Target, an Hsp20/alpha crystallin family protein from Bacillus sp. B1-b2: MVNDHFHLIEKWLQNQSLDPLTSLLDITEFRIDLYESEQEYFIEVLLPSSTENIFLLVEDKTLHIQINTNLNNILEEKNRSILFPIDICNKVLKTDYPRSILEISISKNKYLPTHQNSWQIKC

Starting design, a 68-residue minibinder: ISLEERAKRIRQRYRNRLRQIVQIAEKYMPGFSPEEQARIRKLLDELRVIFDRRAEKRIEEYAEALSQ

Backbone model:
């Protein structure tokens, strides 16, 4: 390692003062937070109250989330995709939507008894 | 899942990120001069305050969503 690592570390630390957990897509589409345990991934999706439909699609390592909103007859479609380190095809996926927050859990290890790669949640 | 549990998860996520940053900085610290070490420690202290503030802001966003 070279002796001028100080400048690199200092600059890197200064850049960490930016909000590292907020994405531009949280603003333009919708907010998500991703959490991980030994056995599951958890995704929390903060949805606008005008949400009418939610579609989930799993393709290989990717979860696609589509949200359709209707506010004063203005219809919008918003999309985000999450890439996982492992293949999540046919893994157990559970959803819960108690209010304005969509909760998704994906098992790292357990498989669905029947093949399923898409889900729809009507609000 | 309650707002209290969401808050715990969010605070832990920011705390974990800060811990990673501190571990990286500490790996290089012995090779820095005393003045450079003091500068790095000051930056780490500032980051701790910033990360705490941002975790609370994120929690407020979830609280607002649940009230609607």
């Amino acid at each position: 390692m070279v002796n001028d690592h100080f400048h690199l570390i200092e600059k890197w630390l200064q850049n960490q003062s930016l909000d590292p957990l907020t994405s531009l897509l949280d603003i333009t589409e919708f907010r998500i937070d991703l959490y991980e345990s030994e056995q599951e991934y958890f995704i929390e999706v903060l949805l606008p109250s005008s949400t009418e439909n939610i579609f989930l699609l799993v393709e290989d390592k990717t979860l696609h989330i589509q949200i359709n909103t209707n506010l004063n007859n203005i219809l919008e479609e918003k999309n985000r995709s999450i890439l996982f380190p492992i293949d999540i095809c046919n893994k157990v996926l559970k959803t819960d939507y108690p209010r304005s927050i969509l909760e998704i859990s994906i098992s790292k290890n357990k498989y669905l008894p029947t093949h399923q790669n898409s889900w729809q949640i009507k609000c | 899942i309650s707002l209290e549990e969401r808050a715990k998860r969010i605070r832990q996520r920011y705390r974990n990120r800060l811990r990673q940053i501190v571990q990286i900085a500490e790996k290089y610290m012995p090779g820095f001069s005393p003045e450079e070490q003091a500068r790095i420690r000051k930056l780490l202290d500032e980051l701790r305050v910033i990360f705490d503030r941002r975790a609370e802001k994120r929690i407020e966003e979830y609280a607002e969503a649940l009230s609607q």

The binder's two helices cover a site with a varied surface. The target offers a hydrophobic helical face (F6, I9, W12, L13), a loop around D19, P20 and L21, and strands where the acidic D33, E44 and E103 sit alongside Y35, L46 and I101. Every structure, gain, loss and tie here is computed rather than measured. Each mutant is built on, and compared with, the best design so far, which I call the working design.

The first mutant, R6Y/F51W/Y62R, comes out far behind in the prediction. In the starting binder, R6 forms salt bridges with target E44 and E103, F51 rests against target P20, and Y62 hydrogen bonds to target D33. The mutant cannot be placed reliably, so its new contacts are unknown and no single swap takes the blame.

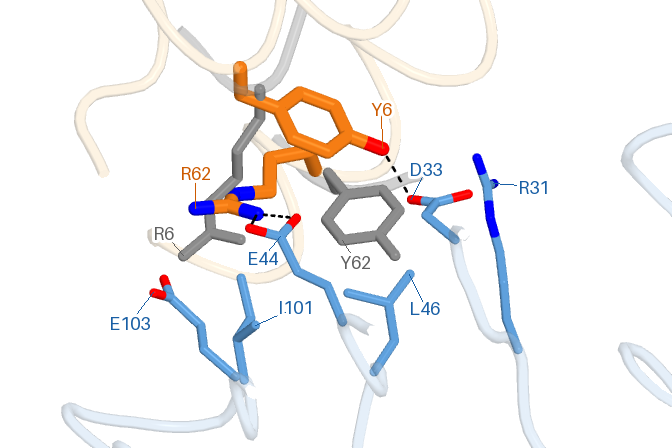
R6Y and Y62R near target D33, E44 and E103, with old side chains gray, new ones orange and target residues blue. Here and below, any dashes link polar atoms that lie close in one sampled model; only those that persist from model to model count as bonds in the text.

R13Q with R54Q is expected to reduce affinity. Binder R13 pairs with target D33, while binder R54 hydrogen bonds to the backbone of target S17 and L18. Glutamine can still donate hydrogen bonds but is shorter and uncharged. There is no dependable model of where either glutamine lands.

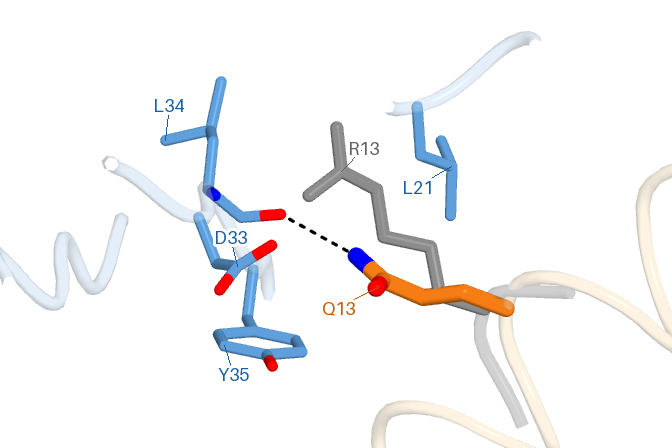
R13Q beside target L21, D33, L34 and Y35.

I50M with R58K gives a poorer predicted binder. Methionine touches target S17 just as isoleucine does. Lysine, however, loses the arginine's salt bridges to target D26 and D33 and its hydrogen bond to the target I32 backbone. That is the likelier cause: arginine's broad guanidinium group can engage partners in several directions, and keeping the charge alone may not suffice.

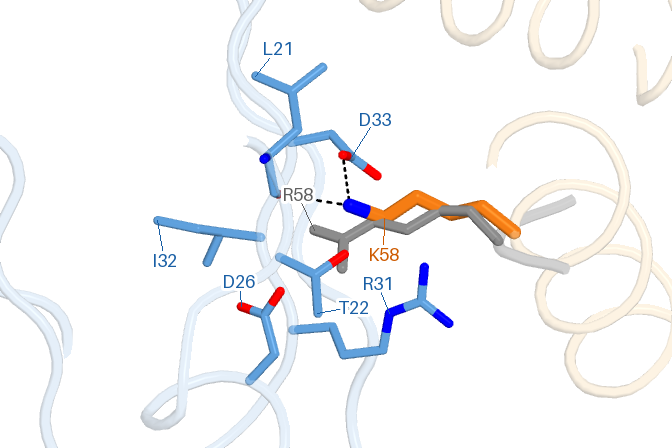
R58K among target L21, D26, R31, I32 and D33.

The R13W/Y14N/L66I mutant comes out behind in the prediction. It removes the binder R13 charge that meets target D33, shortens Y14, which contacts target D19 and L21, and reshapes the side chain against target I101. Any of these could matter, since the resulting binding mode is uncertain.

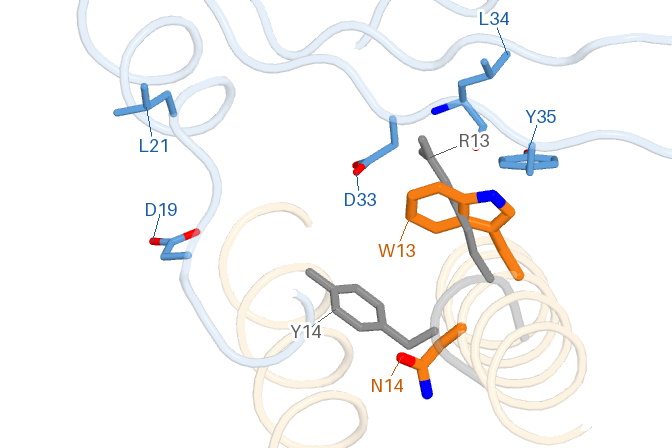
R13W and Y14N near target D19, L21, D33 and Y35.

Combining R6Y, R54Q and Y62R is expected to reduce affinity. The original side chains bond to the target's acidic strands and its S17 and L18 backbone, and their replacements cannot be located with confidence. R6Y and Y62R have now lost ground together twice, which does not tell us how either behaves alone.

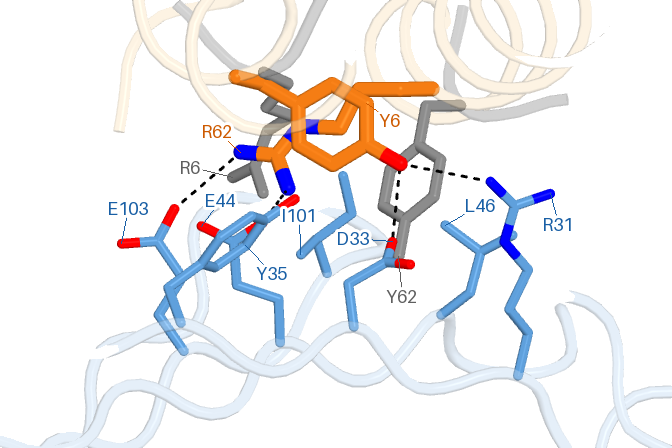
R6Y and Y62R with target D33, Y35, E44 and I101.

F32I/R54M/Y62F is a poorer predicted binder. It gives up the aromatic ring lying against target H5, F6 and I9, along with the groups that hydrogen bond to target S17, L18 and D33. Leaving those polar partners unsatisfied could be costly, though no trustworthy structure confirms it.

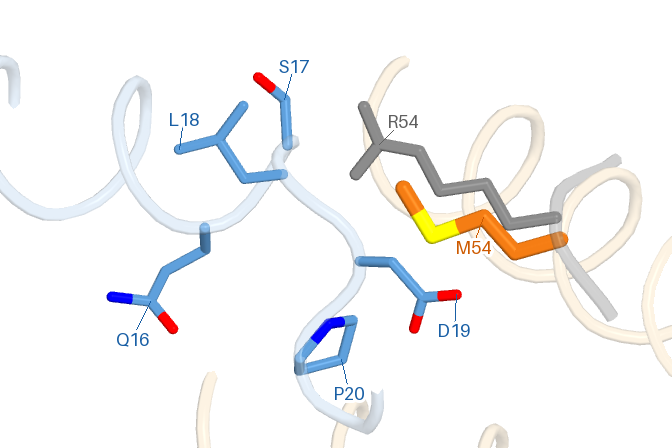
R54M beside target S17, L18 and D19.

With R13K, R39H and F51L, the design falls behind in the prediction. The original arginines pair with target D33 and E10, and the phenylalanine covers target P20. Lysine has less reach, histidine is mostly neutral and leucine offers less surface, but the mutant's placement is too uncertain to choose among these explanations.

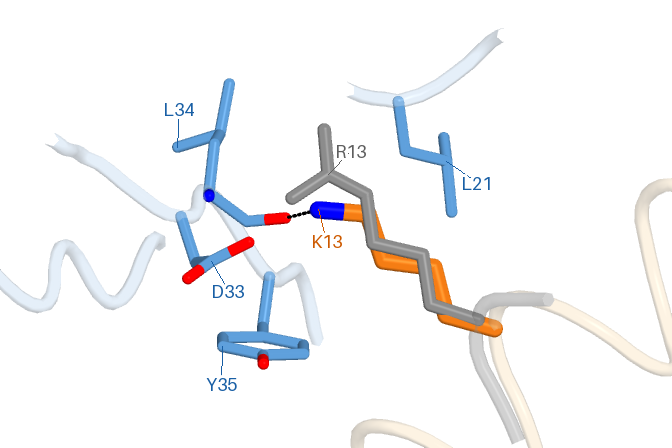
R13K near target L21, D33 and Y35.

I1S/K27A/R54Q is expected to enhance affinity. Binder S1 makes a backbone hydrogen bond to target E103, which I1 only touches. Binder Q54 keeps the bond to target S17 and the contact with D19, while losing the bond to L18. Binder position 27 has no lasting contact before or after. Since R54Q also appears in losing mutants, the benefit may come from its companions. All three swaps enter the working design.

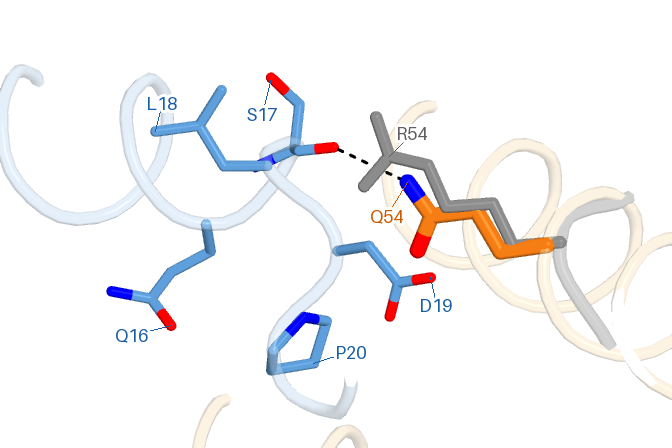
R54Q alongside target S17, L18, D19 and P20.

R13Q with I24V comes out ahead in the prediction, and both are carried forward. Binder Q13 trades the salt bridge to target D33 for a hydrogen bond to the L34 backbone, still touching target L21 and Y35. Valine stays against target W12, and binder Q68 gains a backbone bond to target R99. R13Q lost earlier in a different combination, so its value may depend on the surrounding sequence, or I24V may be doing the work.

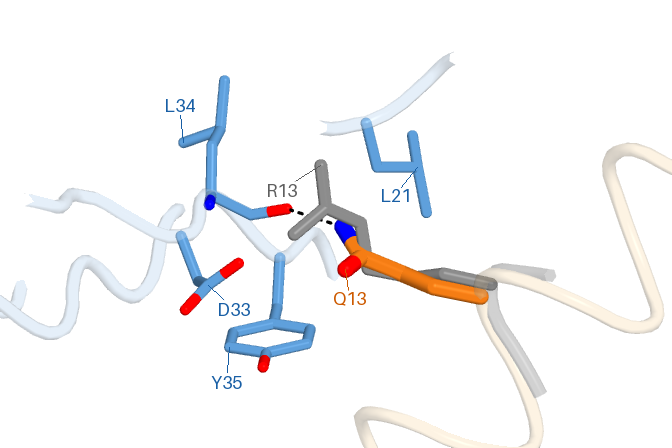
R13Q with target L21, D33, L34 and Y35.

R6K/R9V/Q68W is a much poorer predicted binder. Binder K6 keeps target E44 and exchanges E103 for D33, but V9 loses the arginine's contacts with target Y35, F42 and E44. Binder W68 meets target S49 and S100 instead of bonding to R99. Hydrogen bonds from binder S1 and Q13 also vanish, suggesting that this end of the first helix loosens.

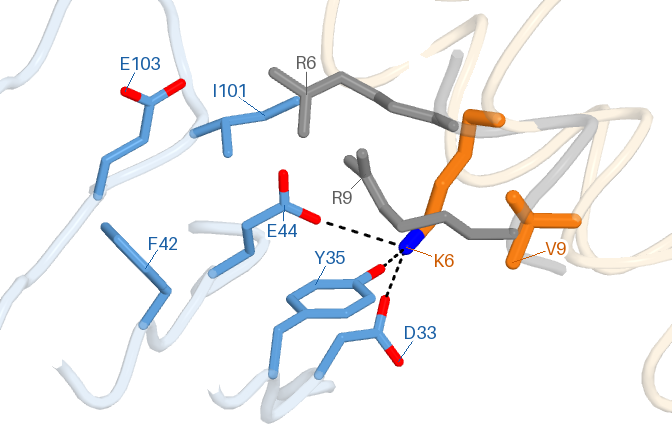
R6K and R9V near target Y35, F42, E44 and E103.

Q13N with A65I leaves predicted affinity about level, and neither is kept. Asparagine preserves the hydrogen bond to the target L34 backbone, although it no longer reaches L21. Isoleucine still touches target L46, without alanine's backbone bond to target S100. A shorter amide therefore seems tolerable at binder position 13.

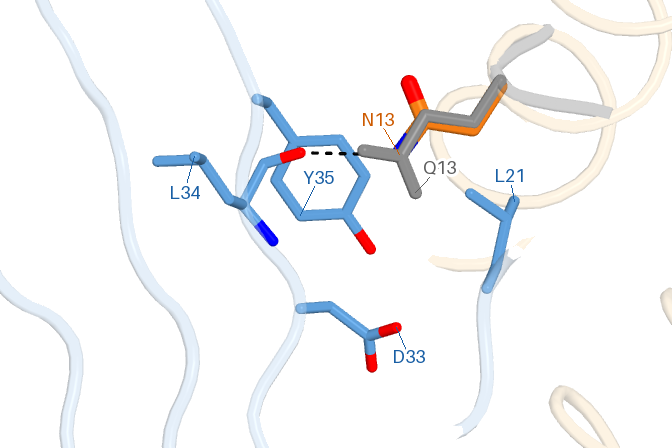
Q13N beside target L21, L34 and Y35.

R9M with L43F roughly ties in the prediction, so the working design stands. Methionine retains target Y35 but gives up the E44 salt bridge, and phenylalanine keeps target L13 while touching Q14 in place of E10. A long side chain at binder position 9 may be useful even without charge, unless L43F is masking a loss.

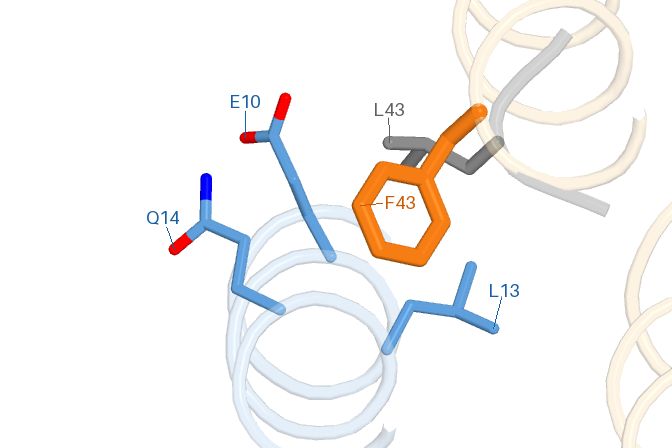
L43F against target E10, L13 and Q14.

Q13N/F32Y/R58E is expected to reduce affinity sharply. No reliable complex emerges, but R58E puts a negative charge where arginine pairs with target D26 and D33, making repulsion a reasonable suspect. Q13N appeared tolerable before, while the hydroxyl added near target H5, F6 and I9 could also contribute.

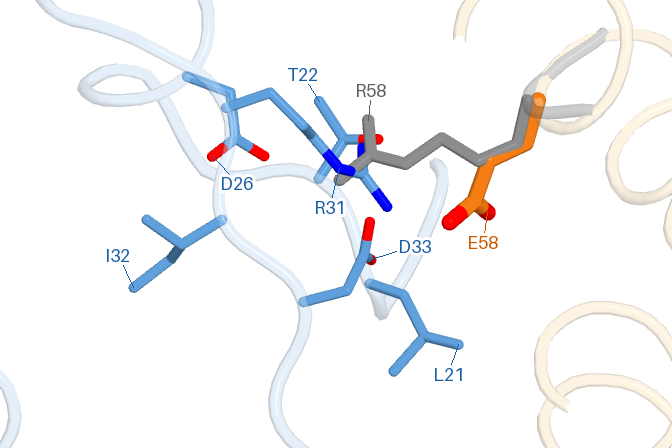
R58E laid onto the earlier design's pose, near target D26, R31 and D33.

The R9K/E36N/R58L mutant lands far behind in the prediction. Leucine cannot replace the arginine's salt bridges to target D26 and D33, so simply losing those bonds may be damaging, even without repulsion. The other swaps alter residues facing target E44 and F6, and the binding geometry is unresolved.

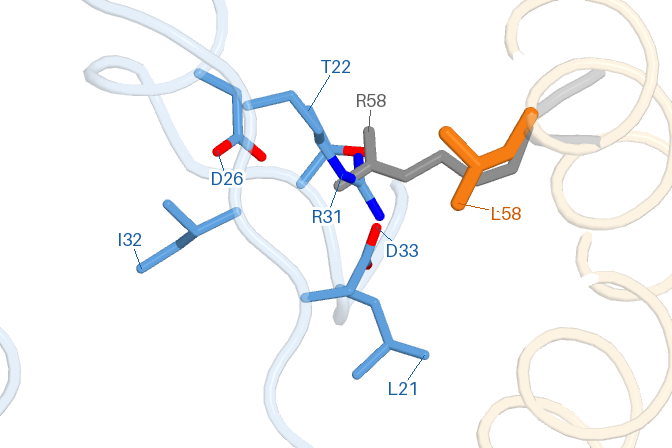
R58L superimposed on the earlier design's pose, with target D26, I32 and D33.

E4A/R6Y/R53L is a better predicted binder and becomes the working design. Binder Y6 gives up the salt bridges to target E44 and E103 and hydrogen bonds to target R31 and D33. Meanwhile, binder S1 picks up bonds to target Y35 and E44, perhaps filling the gap. Binder positions 4 and 53 make no persistent contact, though alanine and leucine could affect helix stability. Unlike the earlier R6Y mutants, this one retains Y62, but other differences prevent a clean comparison.

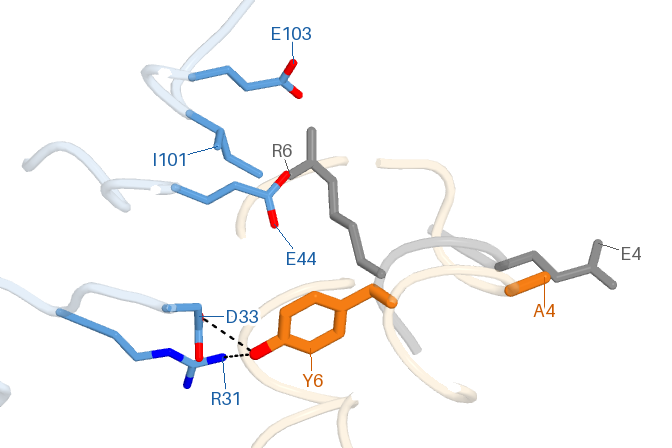
R6Y and E4A with target R31, D33, E44 and E103.

Y6R/Q13R/Q54G is expected to reduce affinity greatly. Both arginines recover their former salt bridges, yet binder S1 loses target Y35 and E44, and G54 lets go of target S17 and D19. Glycine also tends to destabilize helices, which may add to the cost. Restoring charge pairs does not guarantee a better prediction.

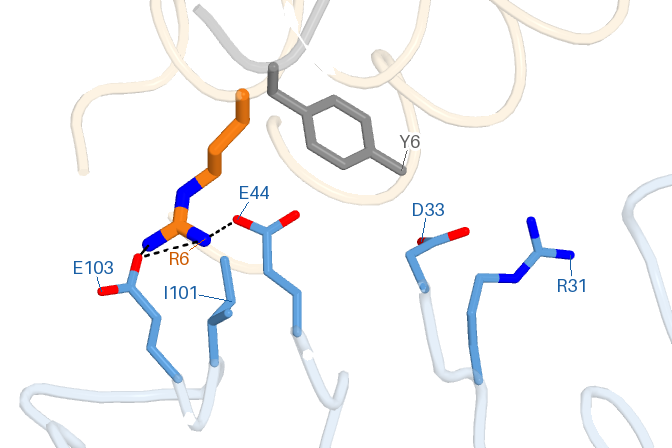
Y6R near target D33, E44, I101 and E103.

R9K/I21S/Y28W comes out far behind in the prediction. Binder I21 normally lies against target W12 and Q16, where a small polar serine is probably a poor substitute. Tryptophan adds bulk near target H5 and I9, and lysine changes the partner of target E44. Without a credible docked arrangement, these remain guesses.

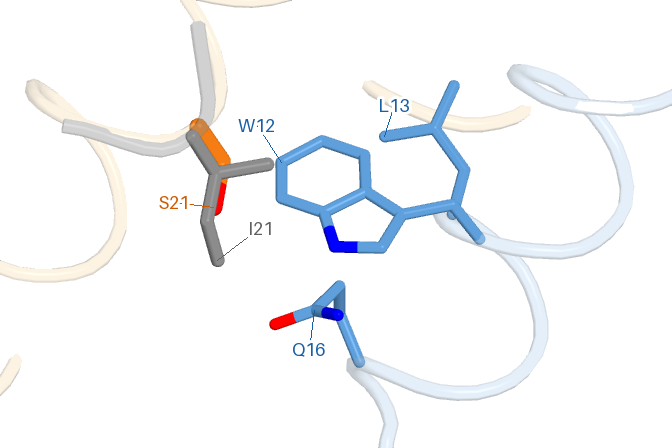
I21S placed on the earlier design's pose, beside target W12, L13 and Q16.

L47V with R58I yields a far poorer predicted binder. Valine shortens the side chain facing target Q16 and S17, and isoleucine removes the charge serving target D26 and D33. Both are beta-branched and less suited to helices. The new contacts are uncertain, but the result agrees with every other replacement of binder R58.

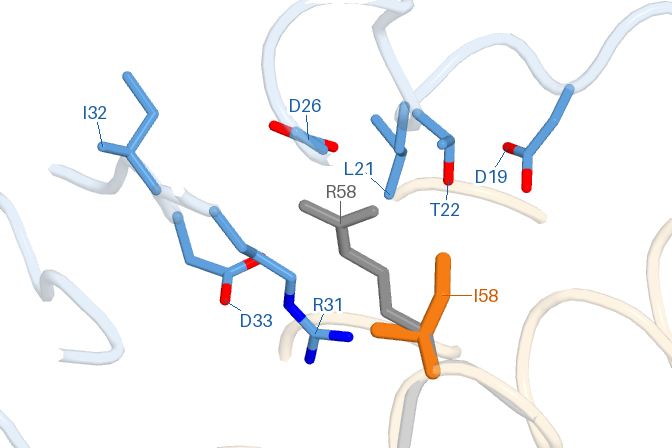
R58I overlaid on the earlier design's pose, among target T22, D26, R31 and D33.

Y28Q/F51D/E61A is expected to reduce affinity by a wide margin. Binder Q28 still touches target I9 and hydrogen bonds to H5. However, binder D51 loses target P20, and A61 only grazes target R31 and L46, with the R31 salt bridge gone. Those losses, plus bonds lost from binder S1, plausibly outweigh the new hydrogen bonding.

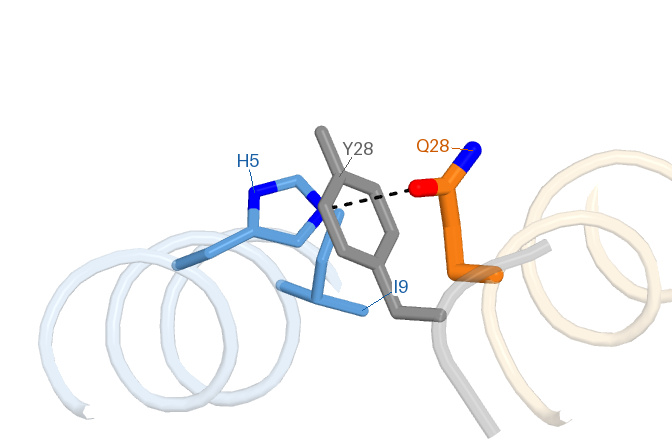
Y28Q next to target H5 and I9.

The best design overall carries I1S, E4A, R6Y, R13Q, I24V, K27A, R53L and R54Q, and is a far better predicted binder than the start: SSLAEYAKRIRQQYRNRLRQIVQVAEAYMPGFSPEEQARIRKLLDELRVIFDLQAEKRIEEYAEALSQ

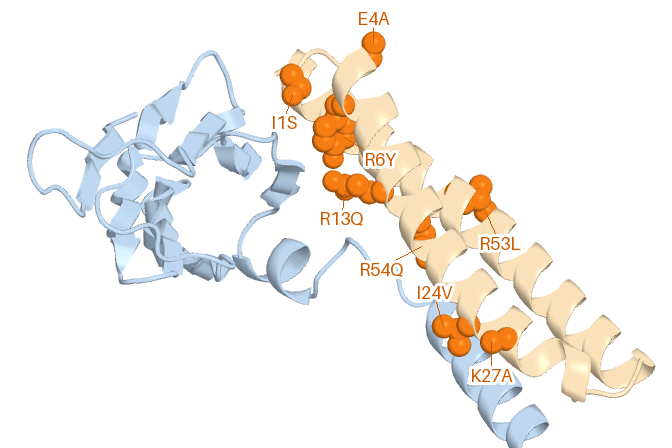
The final complex, with the target pale blue, the binder pale orange and side chains that differ from the start as orange spheres.

The predictions most consistently favor arginine at binder position 58, bridging target D26 and D33 and bonding to nearby backbone. Mutants with lysine, glutamate, leucine or isoleucine there all fall behind, though each carries other swaps. The favored design also covers the target's helix with binder I21, V24, Y28, F32, I40, L43, L44 and L47, and target P20 with Y14 and F51. Binder E61 pairs with target R31, while binder Y62 and L66 sit against target I101.

Around the acidic strands and loop, the predictions appear to favor well-placed hydrogen bonds over extra positive charge: serine at binder position 1, tyrosine at 6, and amides at 13 and 54, with a long side chain at 9. These preferences come from combinations, so treat them as dependent on context. The predictions argue against replacing R58, putting glycine at 54 or valine at 9, and trading the hydrophobic residues at 21 and 51 for small polar ones.